The problem at this site is to satisfy exposed backbone hydrogen-bonding groups on β-strands while covering the hydrophobic side chains around them. The target is an ATP-dependent DNA helicase from Actinomycetes, possibly just one domain of it.

Target sequence: MRKELTEILELVVADLGGAVREGQNRMVEETATALEDSSHLLIQAGTGTGKSIGYLVPLMEWSVRTGQRAAVSTATLALQRQIVGQDAPRVARAVSAVTGHEPHIALLKGWNNYVCLRKVHGGYPEDDALVSRAEGEYGASATGEEVMRLREWAAETETGDRDDLVPGVSERAWRQVSLSKPECVGVKCPLREVCFPVRARTEAAEADIVITNHAMLGVP

Starting minibinder, 63 residues: DERYDLIIEKFKEFIKEFDFENMPIVFLFDGEDKEEFEEIKNIYKELFDDDDDEFEVIDFDDE

Co-folded model of the target and the binder:
């Protein structure tokens, strides 16, 4: 195992208050070898910081050493939150401390996972049937209340990411404020400079590691 | 069956949009359902048809 990987792993584990386990050394070594030998990896690992650092350490070190980029797709939102919120930032700092280069990480999801600000503000055409249903729902339904809450949230959110919305909303309500990419007017949109999926894509294009979730797979 | 076709179509669109075909993709699975993991492996084998692109499978939950 390369000295840099050993040093990075030791720093990460020490920061967590523990010591390196033999299983973690094996994970780091297997993942590092796979990155050199293959274009793609399928990794089965349970949740927990001890397992995620086993593949994050070699991945992030590899990226800064080679100048290459990688995508990481998580099967569950829980794993994604753990990686993005805790594990990846911790590993990135350790990689920076050992190598002098800090990997940049960005989260990117499918287009319809972000609120569409133009649709929230009524910028897409609606027919009379759609307007009639929306008015009924606003006045008396749980869906109407969810849409009103979404309008307020859209003005306050930093990410526009549906998965940051607490409490969540029904699919019916979310469809009222979101679009797929083919449905979007694209460069003609007057809100493009503040558009959440556009910003997320710009940030992902600049990152060394792009983290996404099950939206690509559609698997439960 | 129709769900499988939809998953493949969305995955191909996402890969093309971000040029992921030219970089490693690490697919992380934290489920305990081995049948689901095997289905996902088969889906990805069908999506990648390049002699230079090989999948390596690492199971850290195996004994």
């Amino acid at each position: 195992m390369r000295k840099e990987l050993t040093e990075i792993l030791e720093l990460v584990v020490a920061d967590l208050g523990g010591a390196v386990r033999e299983g973690q050394n094996r994970m780091v070594e297997e993942t590092a070898t796979a990155l050199e030998d293959s274009s793609h990896l399928l990794i089965q690992a349970g949740t927990g910081t001890g397992k995620s650092i086993g593949y994050l350490v070699p991945l992030m070190e590899w990226s800064v050493r080679t100048g290459q980029r990688a995508a990481v797709s998580t099967a569950t939102l829980a794993l994604q939150r753990q990686i993005v919120g805790q594990d990846a930032p911790r590993v990135a700092r350790a990689v920076s401390a050992v190598t002098g280069h800090e990997p940049h990480i960005a989260l990117l999801k499918g287009w319809n996972n972000y609120v569409c600000l133009r649709k929230v503000h009524g910028g897409y055409p609606e027919d009379d049937a759609l307007v009639s249903r929306a008015e009924g729902e606003y006045g008396a339904s749980a869906t109407g209340e969810e849409v009103m809450r979404l309008r307020e949230w859209a003005a306050e959110t930093e990410t526009g990411d549906r998965d940051d919305l607490v409490p969540g909303v029904s699919e019916r309500a979310w469809r009222q404020v979101s679009l797929s990419k083919p449905e979007c007017v694209g460069v003609k949109c007057p809100l493009r400079e503040v558009c959440f999926p556009v910003r997320a894509r710009t940030e992902a294009a600049e990152a060394d590691i792009v983290i996404t979730n099950h939206a690509m797979l559609g698997v439960p | 069956d129709e769900r499988y076709d939809l998953i493949i179509e969305k995955f191909k669109e996402f890969i093309k949009e971000f040029d992921f075909e030219n970089m490693p993709i690490v697919f992380l699975f934290d489920g305990e359902d081995k049948e689901e993991f095997e289905e996902i492996k088969n889906i990805y084998k069908e999506l990648f048809d390049d002699d230079d692109d090989e999948f390596e499978v690492i199971d850290f939950d195996d004994e």

The binder's first strand, residues 24–29, runs between two target strands, pairing with L41 and I43 on one side and A71 and S73 on the other. Its second strand pairs with target H40, L42 and Q44. All structures and effects here are computed predictions, not measurements.

## Mutant 1

I40→H/E54→Y is predicted to be neutral against the starting sequence, our working design. Binder H40, in helix 2, reaches target M216, while loop residue 54 trades a backbone hydrogen bond with target H40 for contact with L42. Gains and losses may cancel.

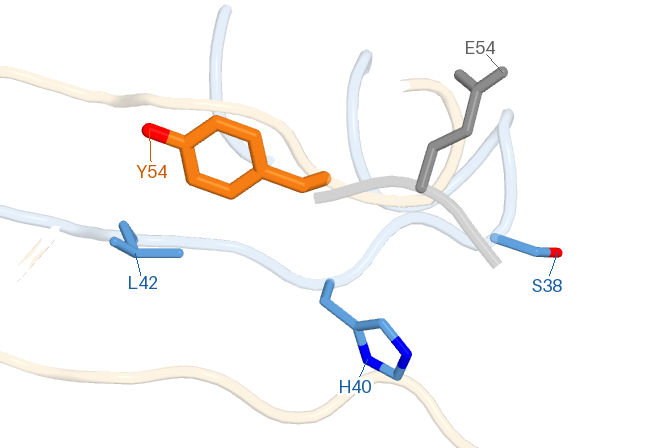
E54→Y near target S38, H40 and L42, with the old side chain gray, the new one orange and target residues blue. Throughout, dashed lines are the polar contacts of just the one model drawn; only those that persist from model to model count as bonds in the text.

## Mutant 2

The prediction for F29→T/D53→Q/E56→H is also neutral. Threonine preserves the first strand's pairing with target I43 and A45, and glutamine shifts a hydrogen bond from target S39 to H40. Histidine removes a negative charge beside target D37, without net benefit.

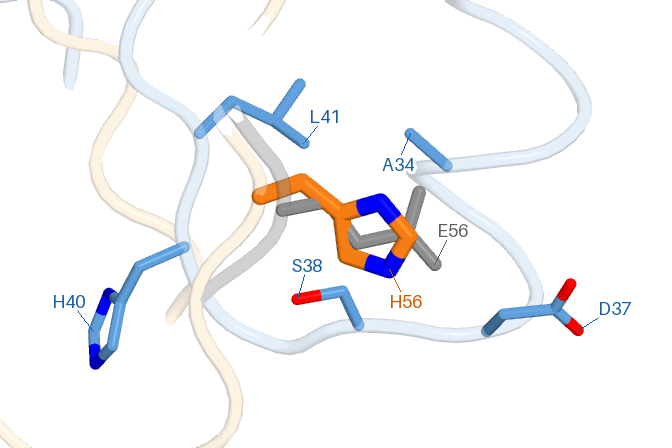
E56→H beside target A34, D37 and L41.

## Mutant 3

K10→Q/F55→W/E56→G is predicted to be neutral. In the second strand, tryptophan covers target H40 and L42 as phenylalanine does. Glycine gives up packing against target A34 but keeps the strand pairing, suggesting that the backbone matters most here.

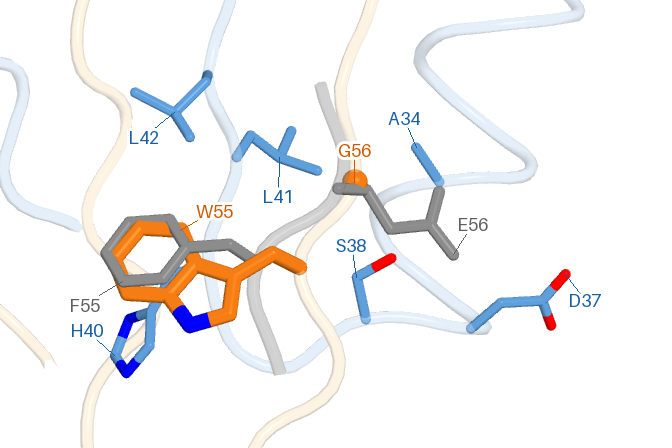
E56→G and F55→W with target A34, H40 and L42.

## Mutant 4

F37→Y/E56→R/D61→H comes out neutral. Tyrosine retains helix 2's contacts with target L42 and Q44. Arginine forms a salt bridge with target D37, but histidine forfeits one with target K51, possibly offsetting it.

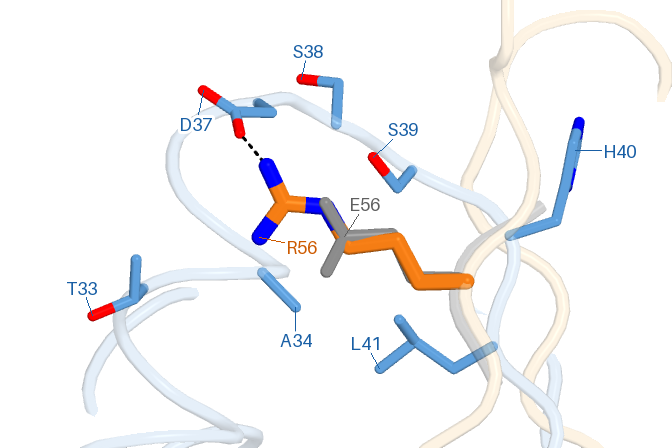
E56→R among target A34, D37 and S39.

## Mutant 5

No appreciable change is predicted for I7→T/D30→E/F60→M. Threonine hydrogen-bonds to the backbone of target G218. Glutamate keeps target T76 and L79 but leaves G46 and T47, while methionine occupies much of phenylalanine's hydrophobic site at target M27, I43 and A45.

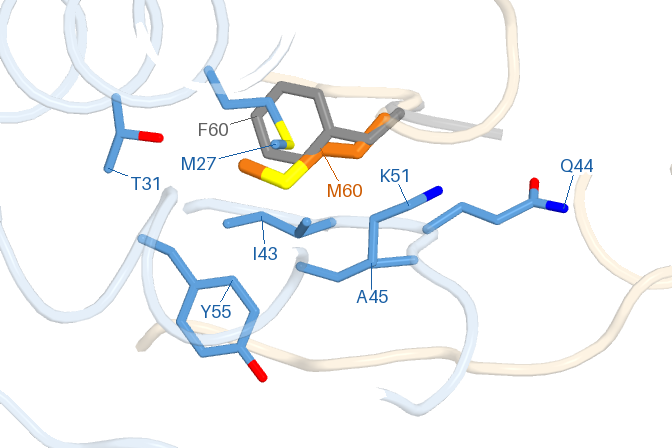
F60→M with target M27, I43, A45 and Y55.

## Mutant 6

K10→E/F11→L/E17→K is predicted to be neutral. Reversing the charge at loop position 17 breaks salt bridges with target K181 and R201. Either these contribute little, or the new leucine's contact with target L217 compensates.

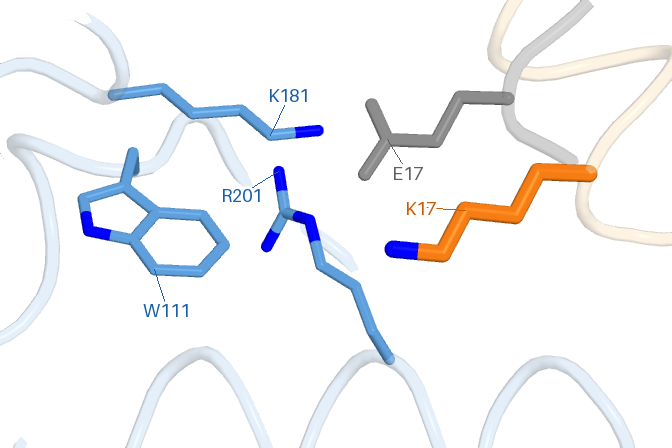
E17→K near target K181 and R201.

## Mutant 7

For F29→G/Y44→H/F60→L, the predicted effect is neutral. Glycine loses pairing with target I43, and histidine only grazes target L42. Leucine preserves the hydrophobic contacts of position 60 and adds target Y55, so an aromatic ring seems dispensable there.

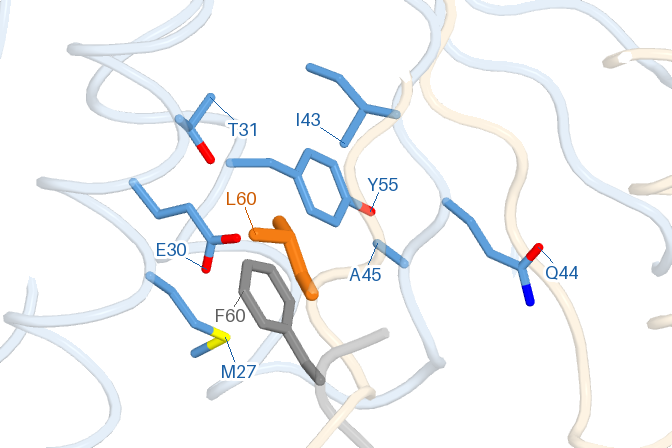
F60→L with target M27, I43 and Y55.

## Mutant 8

F27→Y/Y44→R/F60→N is predicted to be deleterious. Tyrosine keeps the strand pairing, but arginine leaves target L42 for H40, and asparagine loses target I43 and A45. Poorer hydrophobic coverage is a plausible cause, though no single mutation can be blamed.

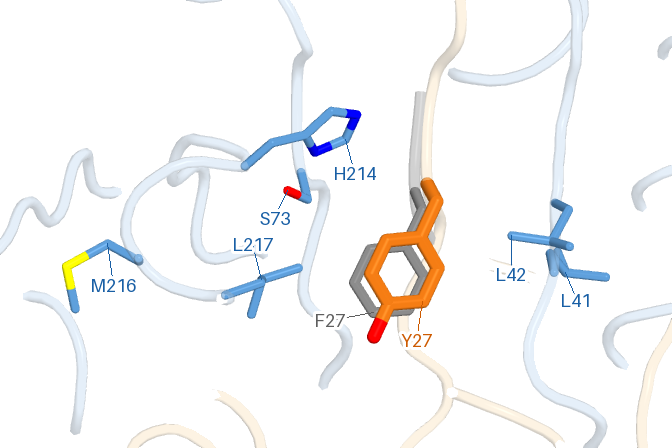
F27→Y among target L42, S73 and L217.

## Mutant 9

The prediction for F37→K/D52→T/F55→M is deleterious. Lysine loses the ring's packing against target L42, and methionine keeps L42 but releases target H40. Position 52 has little contact either way, so removing the two aromatics is the likelier cost.

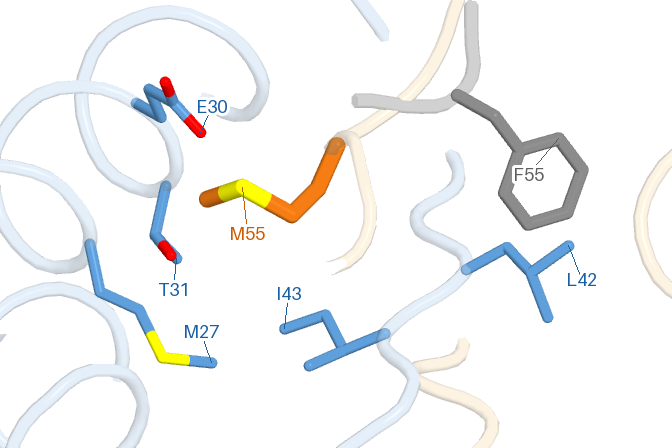
F55→M near target L42 and I43, with the old binder overlaid on the new pose.

## Mutant 10

I7→V/I40→Q/E56→R is predicted to be neutral, so the working design is still the starting sequence. Valine stays against target G218, and glutamine meets target V219. Arginine again bridges to target D37 without an overall gain.

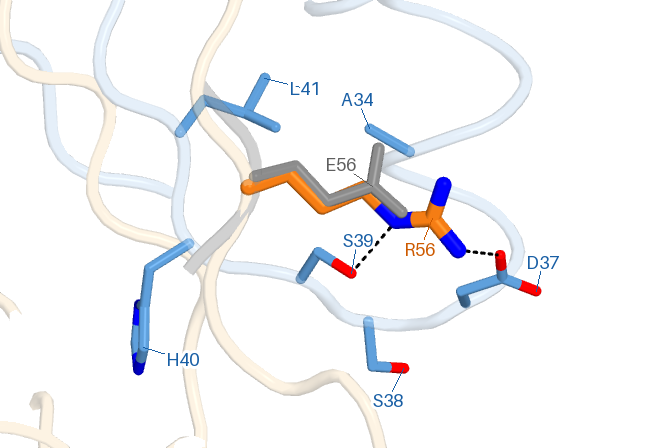
E56→R beside target D37, S39 and L41.

## Mutant 11

E17→D/L28→I is predicted to be beneficial and becomes the working design. Aspartate keeps the salt bridges to target K181 and R201 and adds a backbone hydrogen bond to R201. Isoleucine retains target I43, Y55 and L79 while losing V72 and T74. Its β-branching may suit the strand, but the two effects cannot be separated.

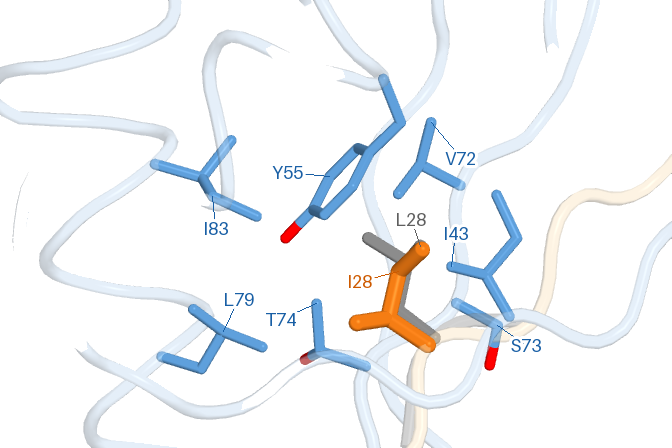
L28→I among target I43, Y55, V72 and L79.

## Mutant 12

Against this new working design, Y4→D/D30→L is predicted to be deleterious. Position 4, in helix 1, loses target P220. Leucine cannot make aspartate's hydrogen bond to target T76 and probably suits this polar loop poorly.

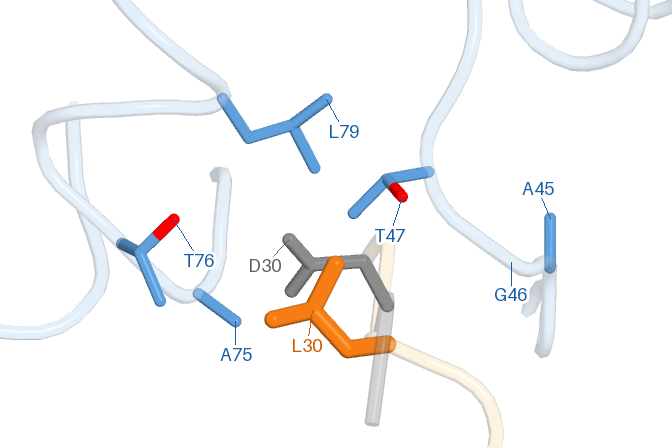
D30→L near target T47, T76 and L79.

## Mutant 13

A deleterious effect is predicted for F20→S/I28→L/I58→V. Serine abandons the hydrophobic patch at target A71 and V210, and valine no longer reaches target E30. Leucine keeps the main packing at position 28 but removes the β-branch. Any of these could contribute.

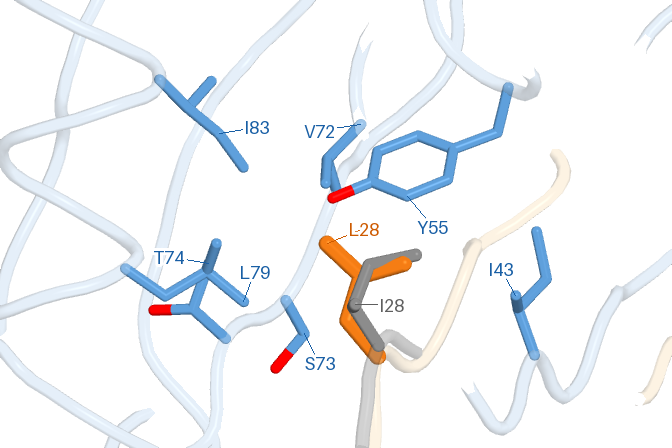
I28→L with target I43, Y55, V72 and L79.

## Mutant 14

I28→M/E36→K is predicted to be deleterious. Methionine has the same partners as isoleucine, and position 36 only brushes the target, so their contacts do not explain the result. Weaker strand preference is one possibility.

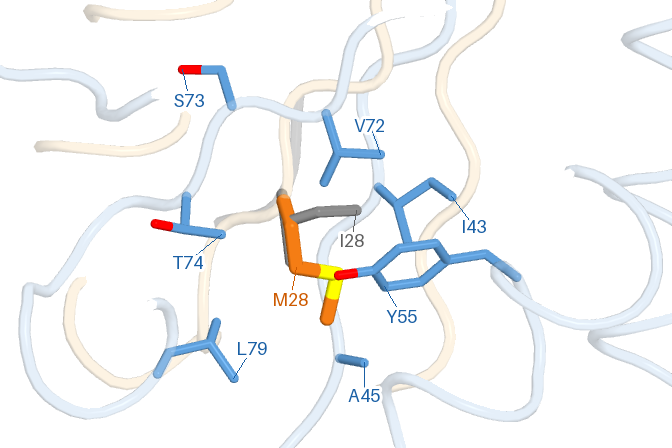
I28→M with target I43, Y55 and L79.

## Mutant 15

For E36→S/E39→L/Y44→H, all in helix 2, the prediction is deleterious. Positions 36 and 39 hardly engage the target. Histidine contacts target H40, giving up tyrosine's packing with L42 and L217 and its hydrogen bond to H214. That may be the cost, although neutral mutant 7 also carries Y44→H.

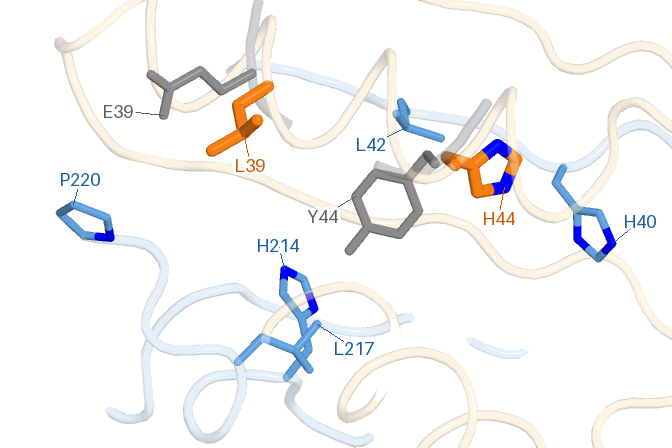
Y44→H and E39→L with target H40, L42, H214 and L217.

## Mutant 16

E2→P/Y4→L/D30→E is predicted to be strongly beneficial, and all three mutations enter the working design. Neither binder P2 nor L4 holds a steady target contact. Glutamate keeps the hydrogen bond to target T76 and, perhaps through its longer reach, adds others to the backbone of A75 and T76. Yet neutral mutant 5 also carries D30→E, so the accompanying mutations or the changed background probably matter.

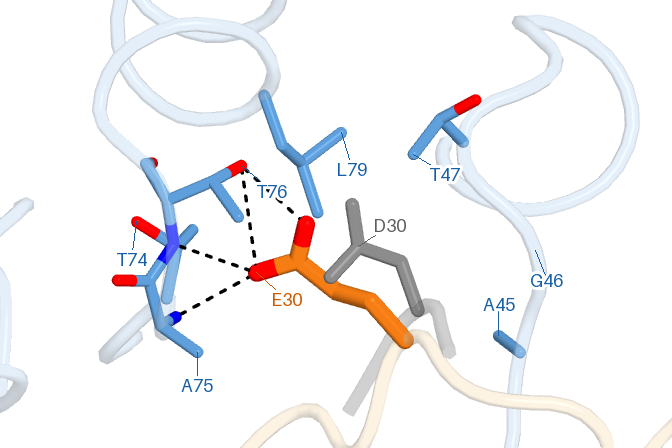
D30→E beside target A75, T76 and L79.

## Mutant 17

P24→I/I25→L/D59→E is predicted to be beneficial and is kept. At the start of the first strand, isoleucine supplies the backbone NH that proline lacks, which may explain its new pairing with target R69. It also extends the packing from target W62 to S38, S39 and H40. Leucine preserves its backbone bonds, while glutamate loosens contact with target Q44. Position 24 is the plausible contributor, but is not tested alone.

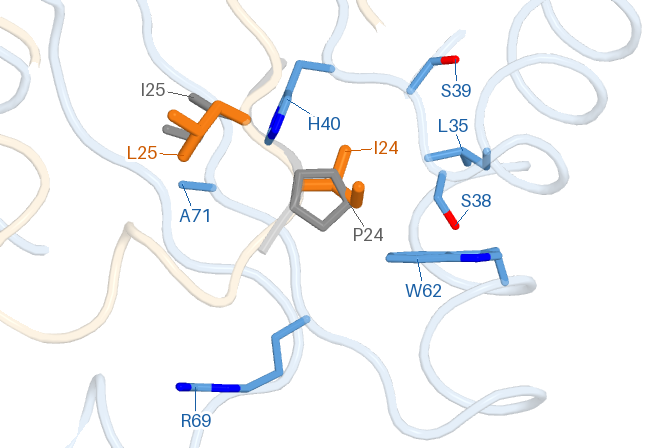
P24→I and I25→L with target H40, W62, R69 and A71.

## What the target wants

Mutant 17 is the best design overall, predicted to be far better than the start. It carries E2→P/Y4→L/E17→D/P24→I/I25→L/L28→I/D30→E/D59→E.

Final sequence: DPRLDLIIEKFKEFIKDFDFENMILVFIFEGEDKEEFEEIKNIYKELFDDDDDEFEVIEFDDE

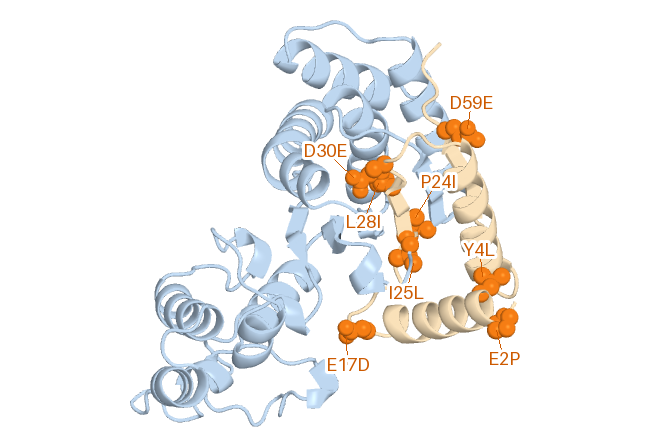
The final complex, with the target pale blue, the binder pale orange and side chains that differ from the start as orange spheres.

The predictions favor an interface built on backbone pairing through binder residues 24–29 and 54–60. The first strand does best with β-branched hydrophobic residues: isoleucine at 24 against target W62, and at 28 against target I43, Y55 and L79. In the loops, the favored combination has glutamate at 30, hydrogen-bonding to target A75 and T76, and aspartate at 17, beside target K181 and R201.

Around this core, the predictions favor keeping aromatics at binder positions 20, 37, 44 and 55, the last three covering target L42, and a hydrophobic residue at 60. Position 56 tolerates varied side chains, and pairing its charge with target D37 brings no evident gain. The changes to avoid are polar replacements at 20, 37 or 60, arginine at 44, methionine at 28 and leucine at 30. Because every mutant combines changes, each of these preferences remains an inference.